# Reading a Helical Surface: An Antibody on a Rubrerythrin Domain

Let's start with the surface the binder covers: a face built from helices, where acidic side chains sit beside greasy patches and a few lysines. It belongs to the rubrerythrin diiron-binding domain protein from Magnetococcaceae. The binder is an antibody Fv, with a heavy chain (HC) and a light chain (LC), each numbered sequentially.

The structures and binding effects here are all model predictions, not laboratory findings.

Target sequence: MNTVTAILKQALAHEAKGTAIYEKAAEITTHDDSRMLFLELAQMEDGHATQLIEQAAKSFKDINAAELKKFVDEEEGKPAPEAIVAEMADGEMRDVLNAALRFEKEAIDHYNNLLGAVESDDLKRLCQTLLKEEQGHVKQIERTLMSLDMPDEERPDL

Starting binder, our first baseline: VH: EVQLVQSGAEVKKPGSSVKVSCKASGGSFSGDSISWVRQAPGQGLEWMGGYYPGFGLINYAQKFQGRVTITADESTSTAYMELSSLRSEDTAVYYCARQRPRKYYSYVHHGKGLAYWGQGTLVTVSS VL: DIQMTQSPSSLSASVGDRVTITCRASQSINGKLNWYQQKPGKAPKLLIYDAFFLASGVPSRFSGSGSGTDFTLTISSLQPEDFATYYCQQGTYFFTTFGQGTKLEIK

Computed backbone of the complex, before any changes:
Amino acid sequence: MNTVTAILKQALAHEAKGTAIYEKAAEITTHDDSRMLFLELAQMEDGHATQLIEQAAKSFKDINAAELKKFVDEEEGKPAPEAIVAEMADGEMRDVLNAALRFEKEAIDHYNNLLGAVESDDLKRLCQTLLKEEQGHVKQIERTLMSLDMPDEERPDL
Amino acid sequence: EVQLVQSGAEVKKPGSSVKVSCKASGGSFSGDSISWVRQAPGQGLEWMGGYYPGFGLINYAQKFQGRVTITADESTSTAYMELSSLRSEDTAVYYCARQRPRKYYSYVHHGKGLAYWGQGTLVTVSS
Amino acid sequence: DIQMTQSPSSLSASVGDRVTITCRASQSINGKLNWYQQKPGKAPKLLIYDAFFLASGVPSRFSGSGSGTDFTLTISSLQPEDFATYYCQQGTYFFTTFGQGTKLEIK
């Protein structure tokens, strides 16, 4: 397994855990509107994993996209991390989104550290791409948290 | 291997209703979605609605809201689609379809494509 | 609702040709695009899921690509059995929409 593939699998496993977190939240919550939102967020996370595979296959040599997709699908079938599930309490929207926010910020810290450690231009570019993607996830969660304090008519679409 | 077997062809008068069944074998409905798709003669595919048992959700295409009812009986692994107030433009082949069963359940996999299709049920609406 | 527009609506090609069919969504669909093949008198067959991935048993001459709103199905070397109508489908979690279809005729 080449180093690009190893970093990609780590990133894809993180994306799959994000999917699993939102799916577990949808199982726990008693609110239909919250359930629908969490499933939409799970679908967005899975879609980001798929797009990352496609982008990587275009940008790097020797990427086996089918192998990476199988890996993502298997990781999405695993249970959400127990510590994160505990933070989601009864599946209330704010608790779920705050747990997810912490989870995504940990990934940002990881890729910042990795970016400072890798030497090749290809690996730097990959880490910068992964960092940008995780920053986008954080911004999406923050927008959703802010919308909870708005009247329904002012809330942005997901 | 999953197989979907639908009820037989029907001839109906305008204003009546039809109920098409779809029985799954070699797997179960539990945790898997099922969709209903129709195709009028010479026309494209048109999604009518879906049943998502993991969430107890039933969604209908806006065009059919109020005329279509989708139900499922998990004990017999049979899904049903009922279309009421039939018109001649409802003449079509009606399909049930579902995704490939998974060992580990993930809800996002419900959108991964309809891998298994029933044989289709021709419903003809004529005066 | 998300509108799915396929292009072209029909096309003729010879055995061995490289064929492309495009599908455009009215808004981003997070790569949730599937491709189906349908032969006359038969149910549709899933070819590609999530824009790029071959369904089980689909020959490797079929491939998918695209992102955002624009997606492409490619047949790298057309075979006689590839005469069919092809449909794209967006599959968001709660609602789905098919494209209008592309009829592929073998010269």

In the starting model, HC Tyr107 and Val108 lie along the target's Glu23 region. LC Phe94 meets Met36 and Leu39, while LC Phe52 and Phe53 cover the area around Thr50. Charge matters too: HC Lys112 pairs with the target's Asp46 and Asp73.

## 1. HC Y107R and LC F52Y

The first variant carries two swaps. HC Tyr107, in CDR-H3, rests against the target's Glu23 and Leu39 and makes a backbone H-bond to Glu23. LC Phe52, in CDR-L2, touches Thr50 and Glu54. What happens when one becomes arginine and the other tyrosine?

Under Y107R with F52Y, the predicted affinity of this binder moves sharply downward. The baseline stays. The model cannot place either new side chain reliably. Perhaps arginine, charged and not aromatic, suits Leu39 poorly, but the pair hides which swap does the damage.

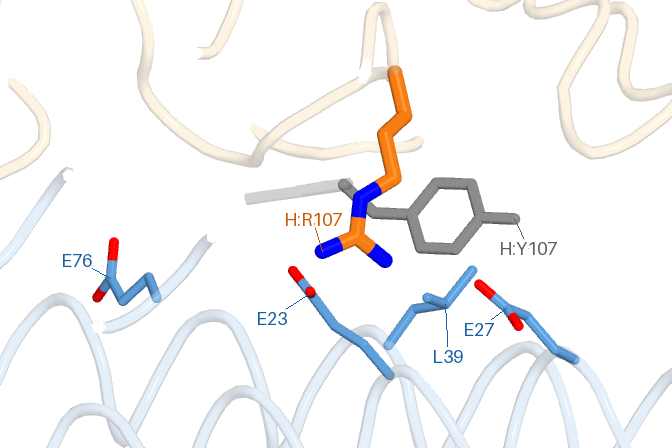
HC Y107R laid onto the earlier design's pose, with the old side chain in gray, the new one in orange and the target's Glu23, Glu27, Leu39 and Glu76 in blue. Here and below, any dashes link polar atoms that lie close in one sampled model; the description keeps to bonds found in a majority of the models.

## 2. HC V108I and LC G91L

HC Val108 touches the target's Thr19, Ala42 and Asp46, with a backbone H-bond to Glu23. LC Gly91, in CDR-L3, only grazes Gln43. Both swaps add hydrophobic bulk.

Basically, V108I with G91L pushes predicted binding nowhere much, so we keep the baseline. The pose shifts: Ile108 has no lasting contact, and Leu91 still only grazes Gln43. H-bonds to Glu23 disappear, yet HC Arg102 gains a salt bridge with Glu76, which may offset part of the loss.

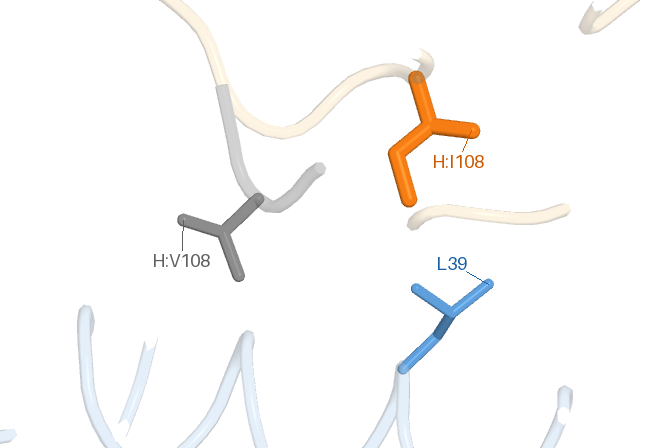
HC V108I, with the old binder laid onto the new pose and the target's Leu39 shown.

## 3. HC L57Y and HC H109N

HC Leu57, in CDR-H2, has no steady target contact. HC His109, in CDR-H3, lies against the target's Asp73 and H-bonds to Glu76. They become tyrosine and asparagine.

The L57Y and H109N variant shows essentially unchanged predicted binding, and the baseline holds. Neither new residue touches the target steadily. HC Arg102 now pairs with Glu76, so one positive side chain may be covering for the lost histidine contact.

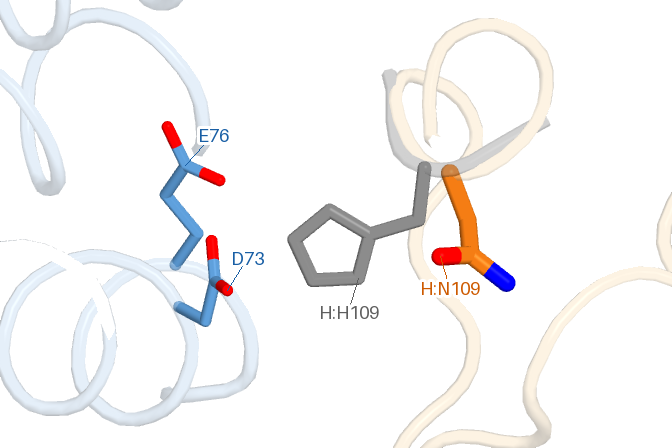
HC H109N beside the target's Asp73 and Glu76.

## 4. LC K32F and LC F94G

LC Lys32, in CDR-L1, reaches the target's Gln43 and forms a salt bridge with Asp46. LC Phe94, in CDR-L3, covers Met36 and Leu39. This variant puts phenylalanine at 32 and glycine at 94.

With the starting design still as the baseline, K32F plus F94G is predicted to lower affinity for the target by a large margin. It is not carried forward. Neither residue is placed reliably. The variant gives up a charge facing an acid and an aromatic ring facing greasy residues; either loss could hurt, and we can't divide the blame.

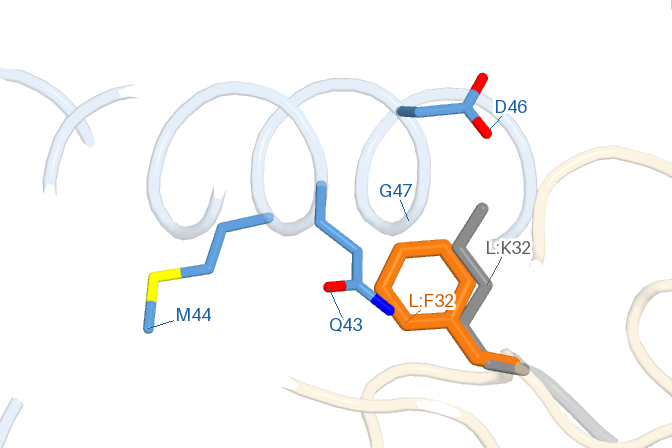
LC K32F near the target's Gln43, Met44, Asp46 and Gly47.

## 5. HC V108P and LC F52L

Back to two familiar positions. HC Val108 still touches the target's Thr19, Ala42 and Asp46 and H-bonds through its backbone to Glu23; LC Phe52 still covers Thr50 and Glu54. Now try proline and leucine.

V108P with F52L, compared with the baseline, is predicted to reduce affinity for the target. The baseline remains in place, and the new contacts can't be modelled with confidence. Proline's rigidity may disturb the CDR-H3 loop, though F52L could contribute as well.

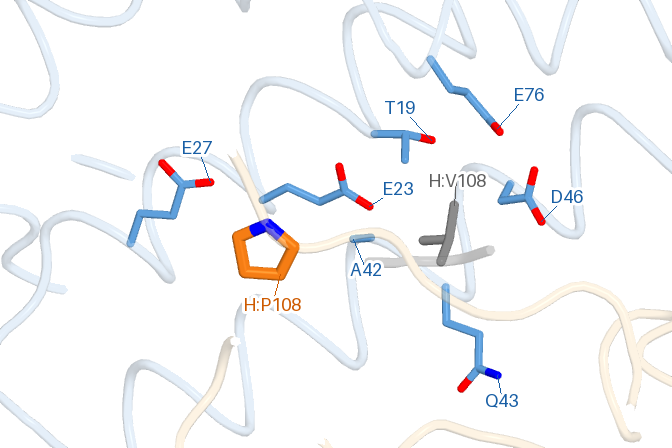
HC V108P laid onto the earlier design's pose, with the target's Thr19, Glu23, Glu27, Ala42, Gln43, Asp46 and Glu76.

## 6. HC G54R and LC K32H

HC Gly54, in CDR-H2, has no steady target contact. LC Lys32 touches Gln43 and pairs with Asp46. The swaps bring in arginine and histidine.

Probably, G54R with K32H leaves the binder binding the target more tightly, on the model's estimate. This variant becomes the baseline. Arg54 forms salt bridges with the target's Glu23 and Glu27, a sensible match of charges. His32 H-bonds to the backbone of Gln43 and rests against Asp46. The pose also shifts, so credit stays shared.

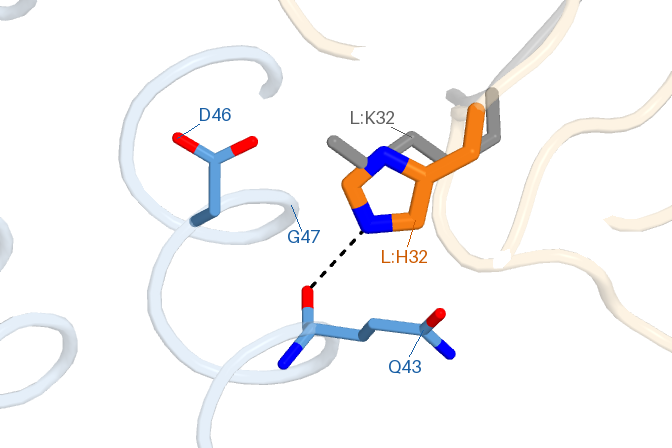
LC K32H with the target's Gln43, Asp46 and Gly47.

## 7. HC H110S and LC G31A

In the new baseline, HC His110 (CDR-H3) and LC Gly31 (CDR-L1) both lack steady target contacts. One swap trims a side chain; the other adds a methyl group.

Under H110S with G31A, the predicted affinity of this binder moves upward, and the pair is carried forward. Ser110 still touches nothing, while Ala31 settles against the target's Thr50. HC Tyr104 also gains contacts with Gly77 and Lys78. A small methyl contact may help, but no single swap is isolated.

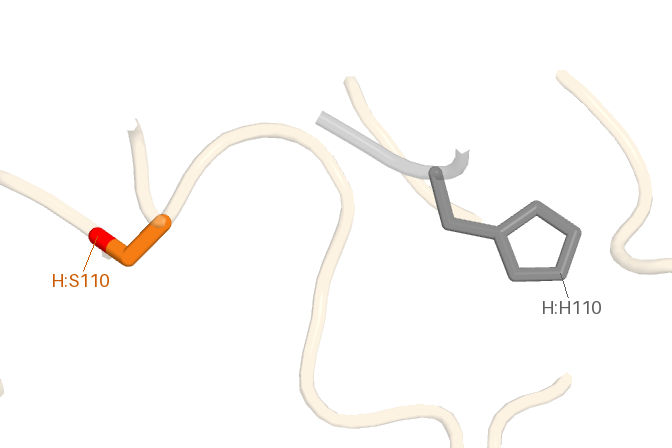
HC H110S, with the old binder laid onto the new pose and no target residue close enough to draw.

## 8. LC N30I and LC T92S

LC Asn30, in CDR-L1, just brushes the target's Gln51. LC Thr92, in CDR-L3, rests against Gln43. They become isoleucine and serine.

Basically, N30I with T92S pushes predicted binding upward, giving us a new baseline. Ile30 now lies against Met44, Gly47 and Gln51, where its hydrophobic side chain plausibly suits Met44. Ser92 keeps only a faint contact with Gln43. LC Ser67 gains an H-bond to Gln51, so again the gain belongs to the pair.

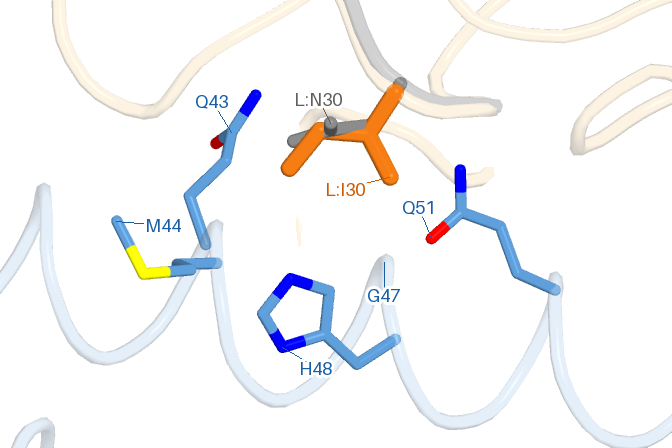
LC N30I among the target's Gln43, Met44, Gly47, His48 and Gln51.

## 9. HC K103E and LC T96I

HC Lys103 and LC Thr96 sit in the third CDRs of their chains, and neither touches the target steadily. The swaps reverse a charge and add a greasy side chain.

The K103E and T96I variant shows roughly unchanged predicted binding; the baseline stays. Neither new residue makes a steady contact, which fits the flat result.

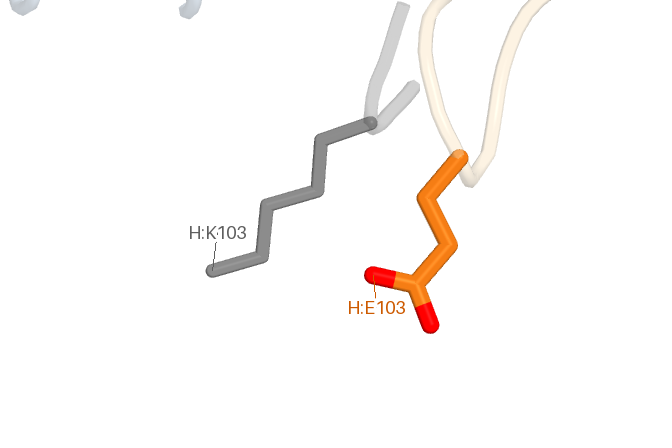
HC K103E, with no target residue close enough to draw.

## 10. LC Y49W and LC F53Y

LC Tyr49, a framework residue, lies against the target's Lys69. LC Phe53, in CDR-L2, covers Ala65 and Lys69. Both swaps keep an aromatic ring.

With the trial 8 design as the baseline, Y49W plus F53Y is predicted to lower affinity for the target greatly, and we leave it behind. Yet Trp49 touches Lys69 and Asp73, and Tyr53 touches Thr50 and Lys69. Those contacts don't explain so large a drop.

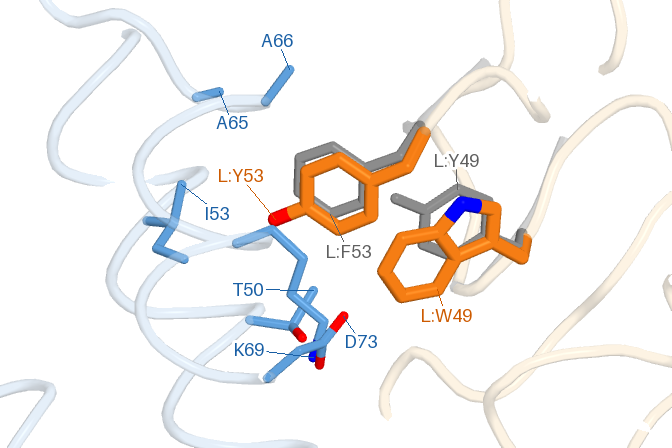
LC F53Y and Y49W with the target's Thr50, Ile53, Ala65, Ala66, Lys69 and Asp73.

## 11. HC K103E and LC F94L

HC Lys103 remains without a steady contact. LC Phe94 covers the target's Met36, Leu39 and Glu40. This variant pairs K103E with leucine at 94.

K103E with F94L, compared with the baseline, is predicted to preserve affinity for the target, more or less. The baseline is unchanged. Glu103 touches nothing steadily; Leu94 keeps Met36 and Glu40 but loses Leu39. Leucine is still hydrophobic, which may be enough here.

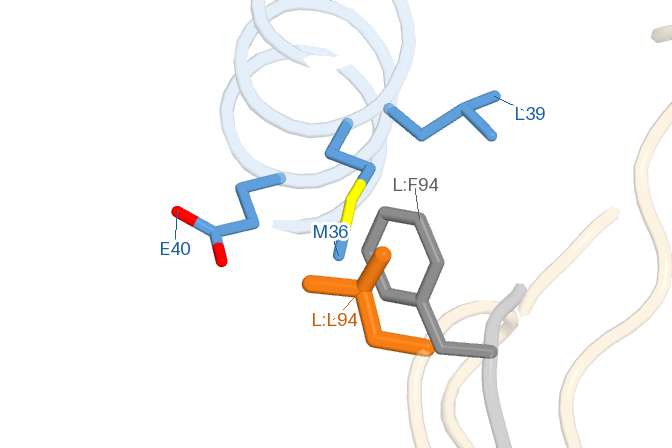
LC F94L facing the target's Met36, Leu39 and Glu40.

## 12. HC S33A and HC K103E

HC Ser33, in CDR-H1, has no steady target contact, and neither does HC Lys103. They become alanine and glutamate.

Probably, S33A with K103E leaves the binder binding the target about as tightly, by prediction. We keep the baseline. Both new residues stay out of steady contact, while HC Lys112 gains a salt bridge with Asp46 that brings no clear benefit.

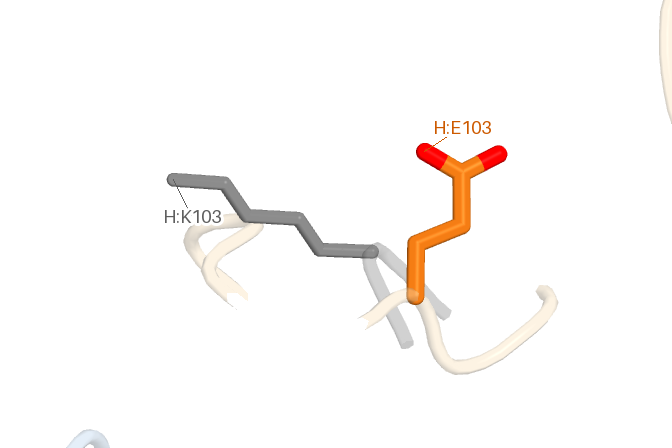
HC K103E in this second pairing, with no target residue close enough to draw.

## 13. HC Y104L and HC V108N

In this baseline, neither HC Tyr104 nor HC Val108 holds a steady target contact. The swaps are leucine and asparagine.

Under Y104L with V108N, the predicted affinity of this binder hardly moves, and the baseline stands. Leu104 merely grazes the target's Glu74, and Asn108 touches nothing steadily. With so little contact before or after, a flat result is unsurprising.

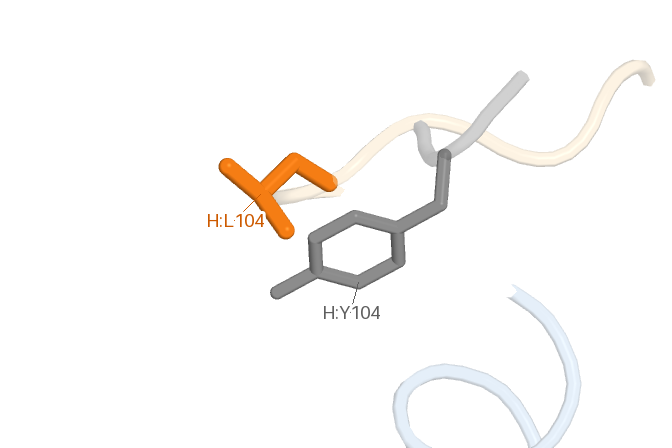
HC Y104L, with the old binder laid onto the new pose and no target residue close enough to draw.

## 14. HC F55L and LC Y93N

HC Phe55, in CDR-H2, covers the target's Glu23, Ala26, Glu27 and Leu39, with a backbone H-bond to Arg35. LC Tyr93, in CDR-L3, H-bonds to Glu23 and also touches Leu39, Ala42 and Gln43. Here come leucine and asparagine.

Basically, F55L with Y93N pushes predicted binding nowhere clear, so the baseline is retained. Leu55 keeps Glu27 and Leu39; Asn93 only grazes Gln43. As the pose shifts, HC Tyr52 and Ser106 gain H-bonds to Glu23, which may compensate.

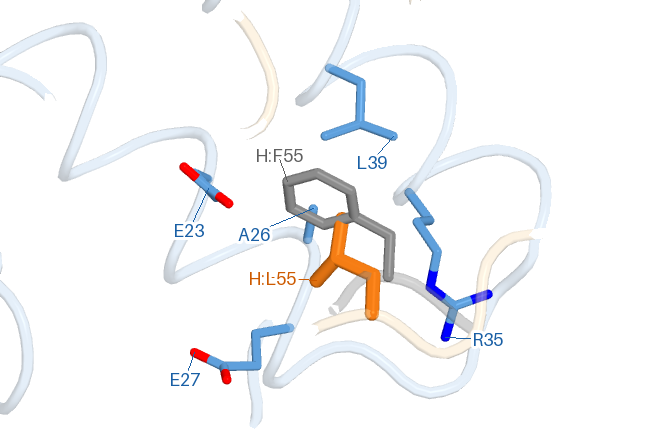
HC F55L near the target's Glu23, Ala26, Glu27, Arg35 and Leu39.

## The design we end with

The overall best is the variant from trial 8, carrying HC G54R and H110S with LC G31A, N30I, K32H and T92S. Its predicted binding is far better than the starting design's.

Final binder: VH: EVQLVQSGAEVKKPGSSVKVSCKASGGSFSGDSISWVRQAPGQGLEWMGGYYPRFGLINYAQKFQGRVTITADESTSTAYMELSSLRSEDTAVYYCARQRPRKYYSYVHSGKGLAYWGQGTLVTVSS VL: DIQMTQSPSSLSASVGDRVTITCRASQSIIAHLNWYQQKPGKAPKLLIYDAFFLASGVPSRFSGSGSGTDFTLTISSLQPEDFATYYCQQGSYFFTTFGQGTKLEIK

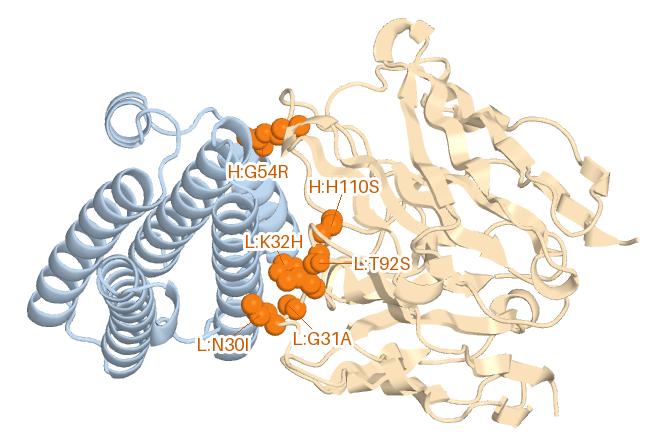
The whole final complex, with the target in pale blue, the binder in pale orange and the side chains that differ from the start as orange spheres.

## What this target wants from a binder

The predictions favor a positive side chain at HC 54, facing the target's Glu23 and Glu27, and a polar one at LC 32 that can H-bond near Gln43 and Asp46. Histidine fills that second role in the final model. They also favor small or hydrophobic contacts from LC 30 and 31 along Met44, Gly47 and Thr50. All of these arrived in pairs, so their separate worth is uncertain.

At LC 94, a hydrophobic side chain seems sensible: leucine is tolerated, while glycine appears in a much weaker pair. Keeping phenylalanine at LC 52 and 53 is the cautious choice, because every variant changing either one is predicted to bind less well, always alongside another swap. HC 55 and LC 93 make many contacts, yet their joint replacement is roughly neutral, so contact count alone is a poor guide.

Be wary of arginine at HC 107 and proline at HC 108, though neither was tested alone. Isoleucine and asparagine at 108 come out near neutral in their pairs. HC 103 looks permissive, but changing it brings no clear predicted gain.